The target is a UrcA family protein from Sphingobium: MLKTSLTGVALAALLLPIAATARTSNGDVLVTGEYRGETRSMTVALRDLDLRQDRAVNRAESRIRYAVKQVCDINSARELYEQRDYKACYDPAMDSAQNDLDQRISIARAT

The starting nanobody, numbered sequentially rather than by an antibody scheme, is: QVQLQESGGGLVQAGGSLRLSCAASERIFNTHAMGWFRQAPGREREFLAQIRRSGSYAYYAESVKDRTTISRDNAKNTVYLEMNNLNADDTGIYFCAAARGFLLGNEDYVDYWGQGTQVTVSS

Predicted starting complex, target first:
């Protein structure tokens, strides 16, 4: 005859990996900006835009520009050194997002 | 010092054609969309055309799209504006422009302007 029942359950926090969003021809653009070593990101939705149309491309560019400003404009930089730091974030973020958009436009407009 | 340099302006006969050039620094040419604006005397500056840095697409103002071509030569870091069937209303100063994420007709997004080149159309 054996009676033993002691169960300790340790609650382990499960750290799930962040699932990568699958890329589509009209999928979202991830805008990432680095300001003074800190990284911020914002997703730009493009699913509602038909990138075969110039008006839709202009709207996509507007959304990207807004997102880049949001991830880089941390304290409404007003001093010259703050404006240089903003530009150091803005220019690479804009370049990366524009490369992604150009690829998506090319895919959408390929015969 | 000079980021964008236009050439090819001058006097043109009505009904004739124009080819403007804009030489850009390699850095600007490879990182920016290139475009053209013009300003007639007493008028606001107007958008004419832009071409994305990939060369994938050109966009034109409706008023000129039927007679205007923008193109880029990557070997020479140069963008061109060709315009046919000129008339007196085409007289003005023509500006090369460069922008990251260039939006049609919105000069507020232009990062670099050329000095401008005068085009005068005579009858």
């Amino acid at each position: 005859m054996l009676k033993t029942s002691l169960t300790g359950v340790a609650l382990a926090a499960l750290l799930l990996p962040i699932a990568a969003t699958a890329r589509t021809s009209n999928g979202d653009v991830l805008v990432t900006g680095e300001y003074r070593g800190e990284t911020r990101s914002m997703t730009v939705a493009l699913r509602d835009l038909d990138l075969r149309q110039d008006r839709a491309v202009n709207r996509a560019e507007s959304r990207i520009r807004y997102a880049v400003k949001q991830v880089c404009d941390i304290n409404s930089a007003r001093e010259l050194y703050e404006q240089r730091d903003y530009k150091a974030c803005y220019d690479p973020a804009m370049d990366s997002a524009q490369n992604d958009l150009d690829q998506r436009i090319s895919i959408a407009r390929a015969t | 010092q000079v980021q964008l340099q236009e050439s090819g302006g001058g006097l043109v006969q009505a009904g004739g054609s124009l080819r403007l050039s804009c030489a850009a620094s390699e850095r600007i040419f490879n990182t920016h969309a290139m475009g053209w604006f013009r300003q007639a005397p007493g008028r606001e500056r107007e958008f004419l055309a832009q071409i994305r840095r990939s060369g994938s697409y050109a966009y034109y103002a409706e008023s000129v799209k039927d007679r205007t071509t923008i193109s880029r030569d990557n070997a020479k870091n140069t963008v061109y504006l060709e315009m046919n069937n000129l008339n007196a209303d085409d007289t003005g100063i023509y500006f090369c422009a460069a922008a990251r994420g260039f939006l049609l007709g919105n000069e507020d997004y232009v990062d670099y302007w050329g000095q401008g080149t005068q085009v005068t159309v005579s009858s």

All structures and shifts in binding described here are computed, not measured.

## Variant 1: R52S + L103R

The starting design is the first template, and its placement on the target is too uncertain to assign contacts. R52S + L103R removes an arginine from CDR2 and adds one to CDR3. Should these changes be made, recognition of the target is predicted to deteriorate. The variant has no dependable pose either, so the cause is unclear.

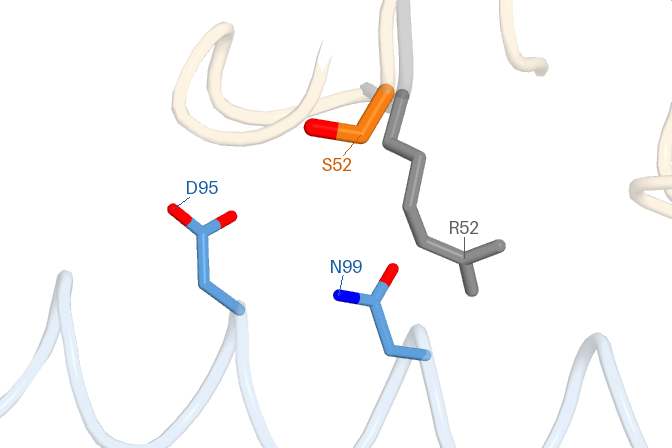
R52S near target D95 and N99, with the old binder laid onto the new pose; old side chains are gray, new ones orange and target residues blue. The close-ups each come from a single predicted structure, whose polar contacts are dashed; a bond that most other predictions lack is treated as absent in the text.

## Variant 2: R53S + Y109I

This pair shortens the neighbouring CDR2 arginine and replaces a CDR3 tyrosine, neither with known partners. Introducing it is expected to lower binding. The model remains too uncertain to implicate either change.

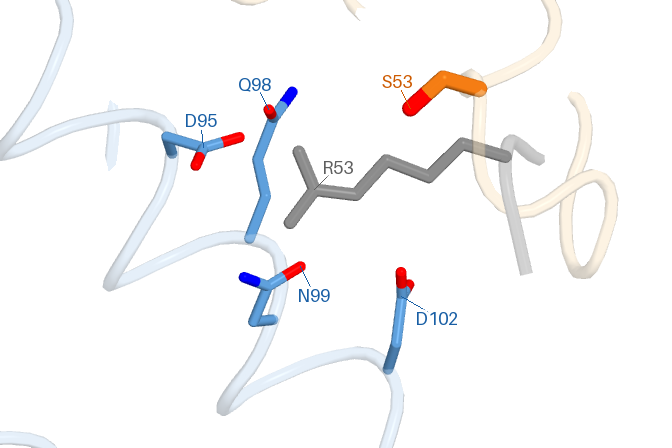
R53S with target D95, Q98, N99 and D102.

## Variant 3: R52W + S56H

Both changes put aromatic rings into CDR2. With them, the modelled binder holds the target less firmly, and no reliable contacts emerge to explain why.

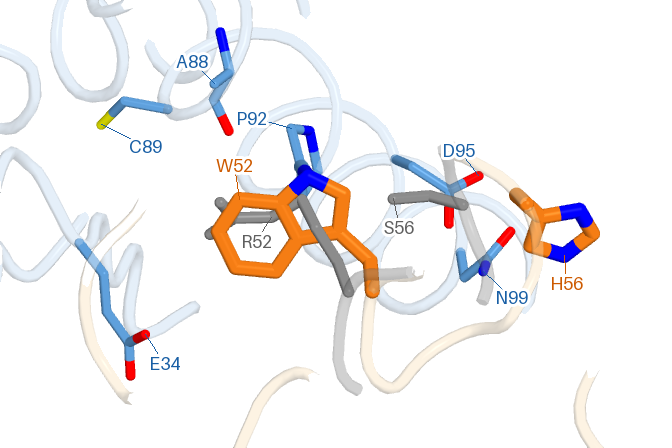
R52W + S56H near target E34, P92, D95 and N99, with the old binder laid onto the new pose.

## Variant 4: S54V + Y109R

Valine replaces a CDR2 serine, while CDR3 gains a positive charge. Should both changes be made, predicted recognition will decline. The binding geometry is still unresolved.

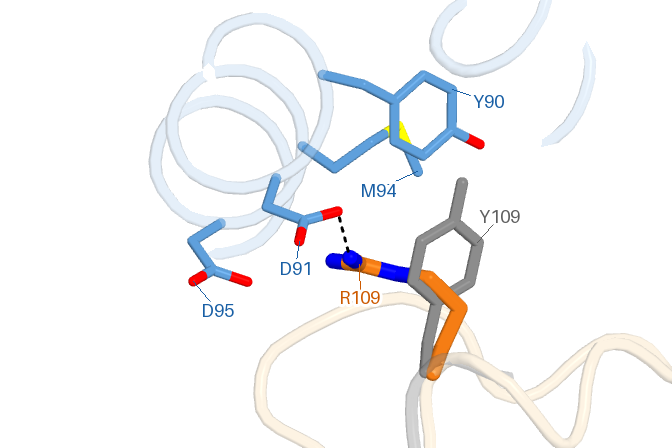
Y109R near target Y90, D91, M94 and D95, with the old binder superimposed on the new pose.

## Variant 5: S54D + S56R

Two CDR2 serines give way to oppositely charged residues. Introducing them lowers computed binding, again without a pose firm enough to interpret.

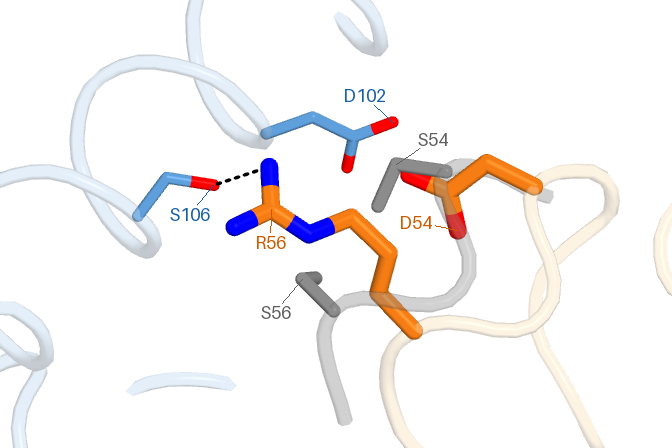
S54D + S56R with target D102 and S106.

## Variant 6: R52S + F102L

R52S returns, now with leucine replacing a CDR3 phenylalanine of unknown contacts. With this pair, the binder is predicted to hold the target about as firmly, and the template stays. Binder L102 rests against target D102 and Q103 and makes a backbone hydrogen bond to S106, whereas binder S52 finds no consistent partner. These contacts bring no evident net advantage.

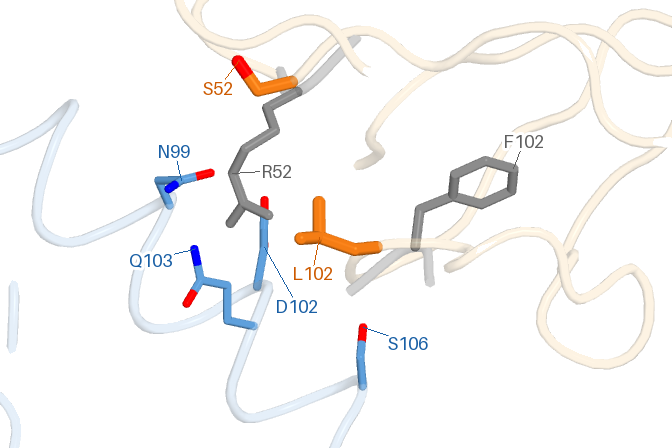
R52S + F102L near target N99, D102, Q103 and S106, with the old binder laid onto the new pose.

## Variant 7: S54Y + Y109D

CDR2 gains a tyrosine, and CDR3 trades one for aspartate. Should these changes be made, recognition is expected to worsen. Neither design is placed securely enough to suggest a reason.

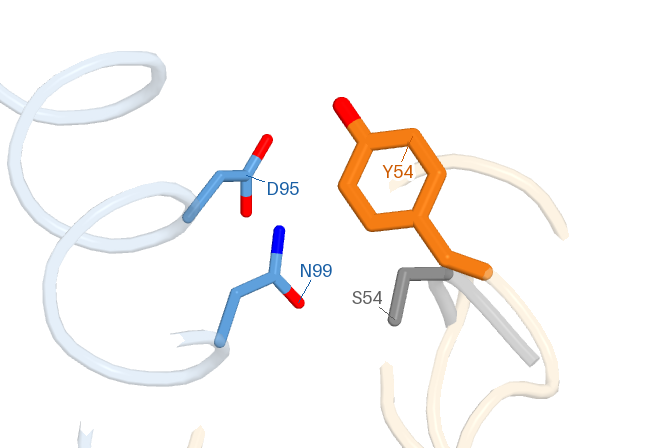
S54Y near target D95 and N99, with the old binder superimposed on the new pose.

## Variant 8: N30R + Y59Q

Arginine replaces N30 in CDR1 and glutamine replaces Y59 in CDR2, two residues without assignable contacts. Introducing the pair raises predicted binding greatly, and this variant becomes the template.

A defined pose now appears. Binder Q59 lies against target D54 and hydrogen-bonds to N58, while binder R30 has no lasting contact. A flexible amide may suit this polar patch better than a bulky ring, although the two changes are not tested separately.

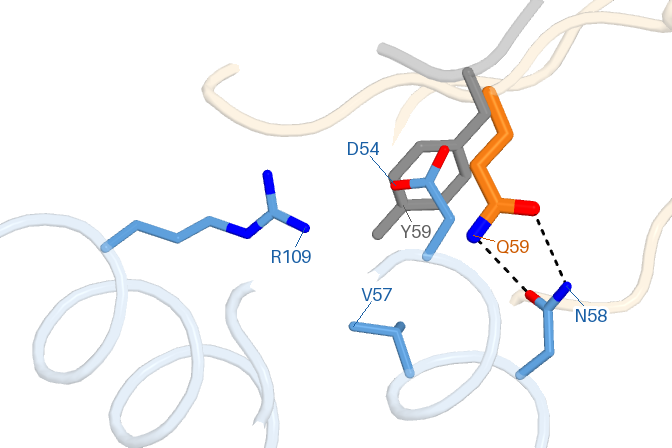
Y59Q with target D54, V57, N58 and R109.

## Variant 9: R53Y + Q59E

In the new template, R53 forms a salt bridge with target D95 and hydrogen-bonds to its backbone and to N99; binder Q59 engages target D54 and N58. With R53Y + Q59E, the modelled binder holds the target far less firmly, and its pose becomes uncertain. Tyrosine cannot reproduce the salt bridge, and glutamate would bring a negative charge beside target D54, so either change could be responsible.

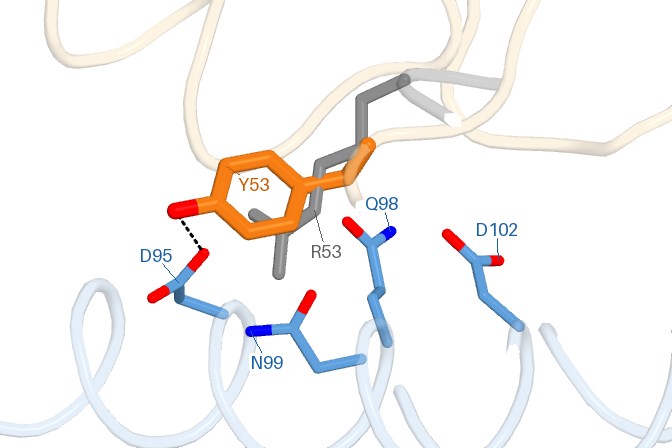
R53Y with target D95, Q98, N99 and D102.

## Variant 10: R100Y + Y109M

In CDR3, R100 pairs with target D91 and D95 and touches M94, while binder Y109 leans on target R65. Should R100Y + Y109M be made, predicted recognition will deteriorate sharply.

Y100 still meets target D91 and M94 and adds a backbone hydrogen bond to R65, which binder M109 also touches. Both salt bridges vanish, however, as does a contact between binder R52 and target L101. Since much of the packing survives, lost charge pairing is a plausible cause.

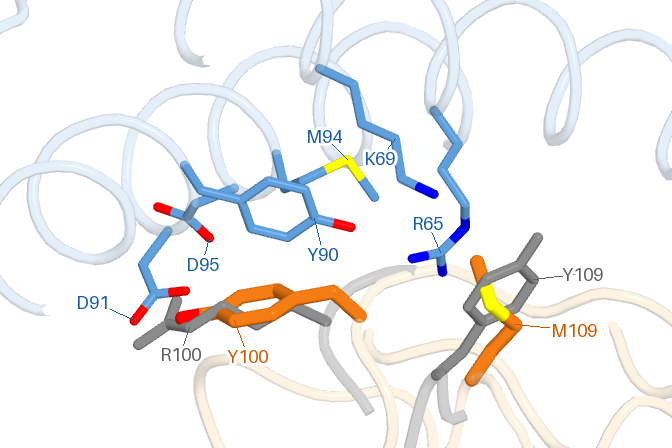
R100Y + Y109M with target R65, K69, Y90, D91, M94 and D95.

## Variant 11: I28T + L104D

Neither I28 in CDR1 nor L104 in CDR3 touches the target consistently. Introducing I28T + L104D raises computed binding, and both changes join N30R + Y59Q in the template.

D104 forms a salt bridge with target R65, and the pose shifts. Binder F102 gains contact with target R65 and M94. Binder R52 now rests on target Q98 instead of hydrogen-bonding to it, and leaves L101 and I105. Turning an idle leucine into a partner for a basic residue probably helps, but I28T may also contribute.

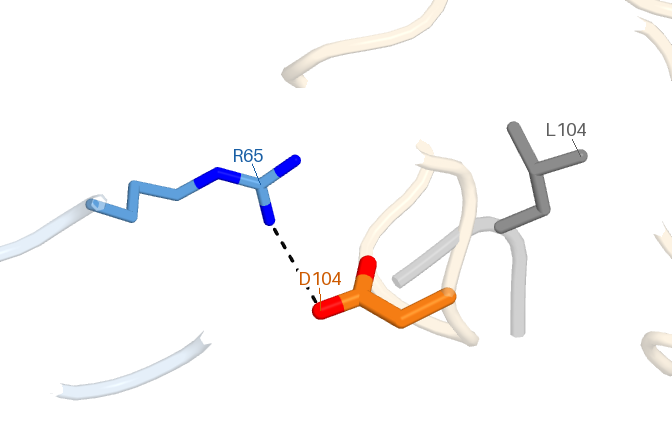
L104D with target R65.

## Variant 12: R52N + D104E

Template R52 forms salt bridges with target E61 and D102 and touches Q98, while binder D104 pairs with target R65. With R52N + D104E, the binder is expected to hold the target much less firmly.

N52 hydrogen-bonds to target D102 but makes neither salt bridge. E104 keeps its pairing with R65, yet the longer side chain approaches the like-charged target E61. Binder F102 also loses its packing against target R65, and binder Y109 loses target K69 and Y90. Lost attraction and added repulsion may act together.

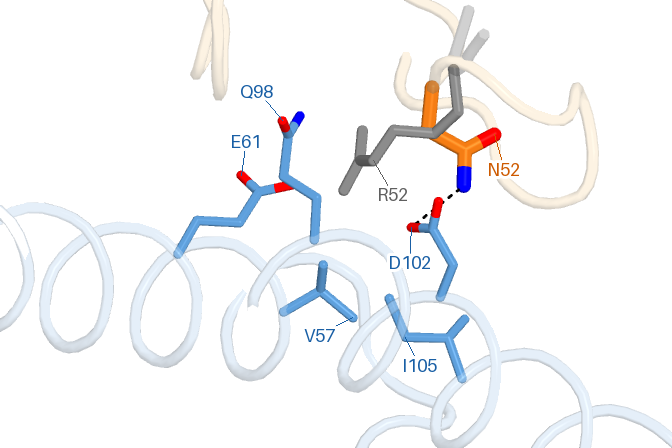
R52N with target V57, E61, Q98, D102 and I105.

## Variant 13: R52S + F102L

The pair from variant 6 is applied to the current template, where R52 bridges target E61 and D102. Binder F102 nestles among target E61, R65, M94 and Q98, with a backbone hydrogen bond to R65. Should the pair be introduced here, modelled recognition will deteriorate markedly.

The binder adopts a different pose, with S52 only grazing target N58 and L102 lying against it while keeping the backbone bond. The same changes were roughly neutral earlier, perhaps because the starting design had no settled interface to lose.

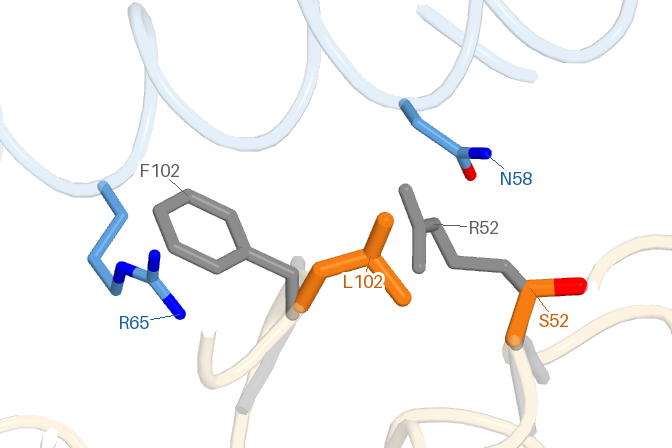
R52S + F102L near target N58 and R65, with the old binder laid onto the new pose.

## Variant 14: R53Y + S56N

Binder R53 pairs with target D95 and hydrogen-bonds to N99, whereas binder S56 merely brushes target D102. Introducing R53Y + S56N lowers predicted binding greatly and leaves no reliable pose. Variant 9 shares both R53Y and this outcome, which suggests that the arginine matters, though neither variant isolates it.

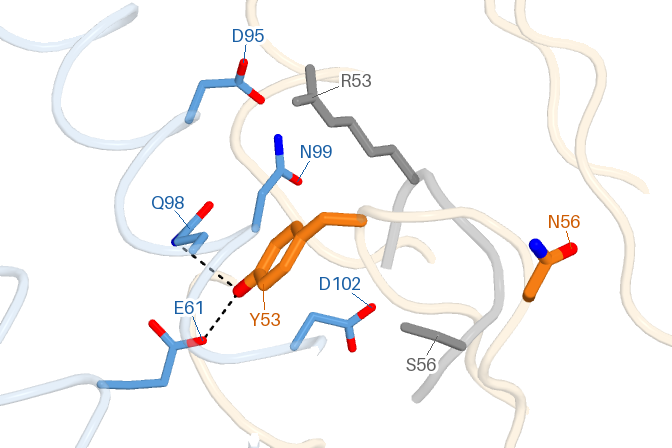
R53Y + S56N with target E61, D95, Q98, N99 and D102.

## Variant 15: S56M + F102A

Methionine replaces the marginally engaged S56, and alanine removes the F102 ring from among target E61, R65, M94 and Q98. With both changes, the modelled binder holds the target far less firmly and cannot be placed with confidence. A methyl group would probably leave the ring's space unfilled, although the larger residue at position 56 could also interfere.

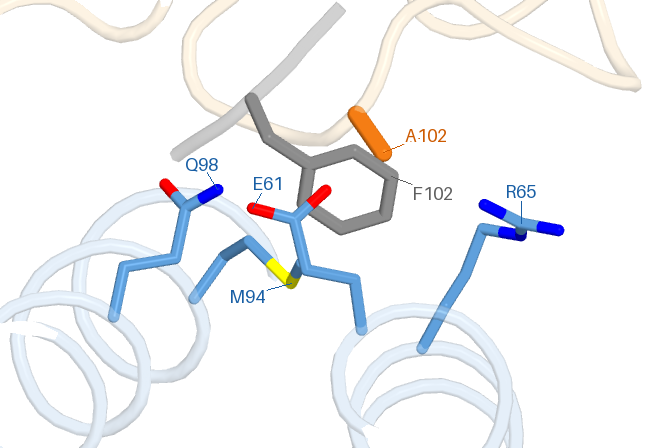
F102A with target E61, R65, M94 and Q98.

## Variant 16: R53F + F102V

These changes replace both the arginine that engages target D95 and N99 and the ring beside target R65 and M94. Should they be made, predicted recognition will fall steeply. No trustworthy pose remains, but phenylalanine lacks the charge to pair with D95, and valine likely covers too little surface to replace a ring.

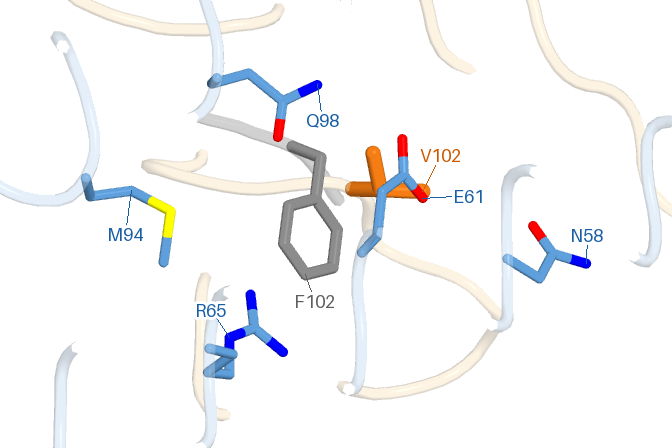
F102V near target N58, E61, R65, M94 and Q98, with the variant laid onto the earlier design's pose.

## The resulting design

The best design is variant 11, carrying I28T + N30R + Y59Q + L104D, and it is predicted to bind far better than the start. Its sequence is: QVQLQESGGGLVQAGGSLRLSCAASERTFRTHAMGWFRQAPGREREFLAQIRRSGSYAQYAESVKDRTTISRDNAKNTVYLEMNNLNADDTGIYFCAAARGFLDGNEDYVDYWGQGTQVTVSS

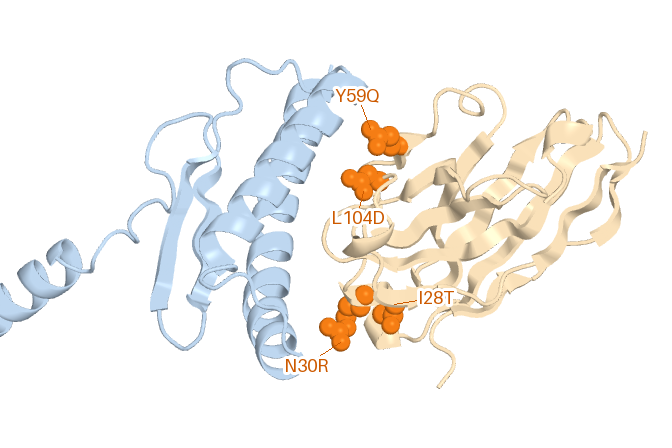
The whole final complex, with the target pale blue, the binder pale orange and side chains that differ from the start as orange spheres.

The modelled interface is only moderately confident, and every change was made in a pair, so preferences at single positions are inferences. On this largely acidic helical surface, the predictions favor binder arginines at position 52 for target E61 and D102, at 53 for D95 and N99, and at 100 for D91 and D95. Binder K65, in the framework, adds a salt bridge to target D54. Conversely, target R65 and K87 are met by binder aspartates at 104 and 111.

Around these charge pairs, the predictions favor a neutral amide at binder position 59 for target N58, and an aromatic ring at 102 against target E61, R65, M94 and Q98. Binder tyrosines combine packing with hydrogen bonding: Y57 meets target D54, V57, I105 and R109, and Y109 meets target R65, K69 and Y90. The changes to avoid appear to be neutralizing the three interface arginines, shrinking F102, and bringing glutamate close to target acids from position 59 or 104.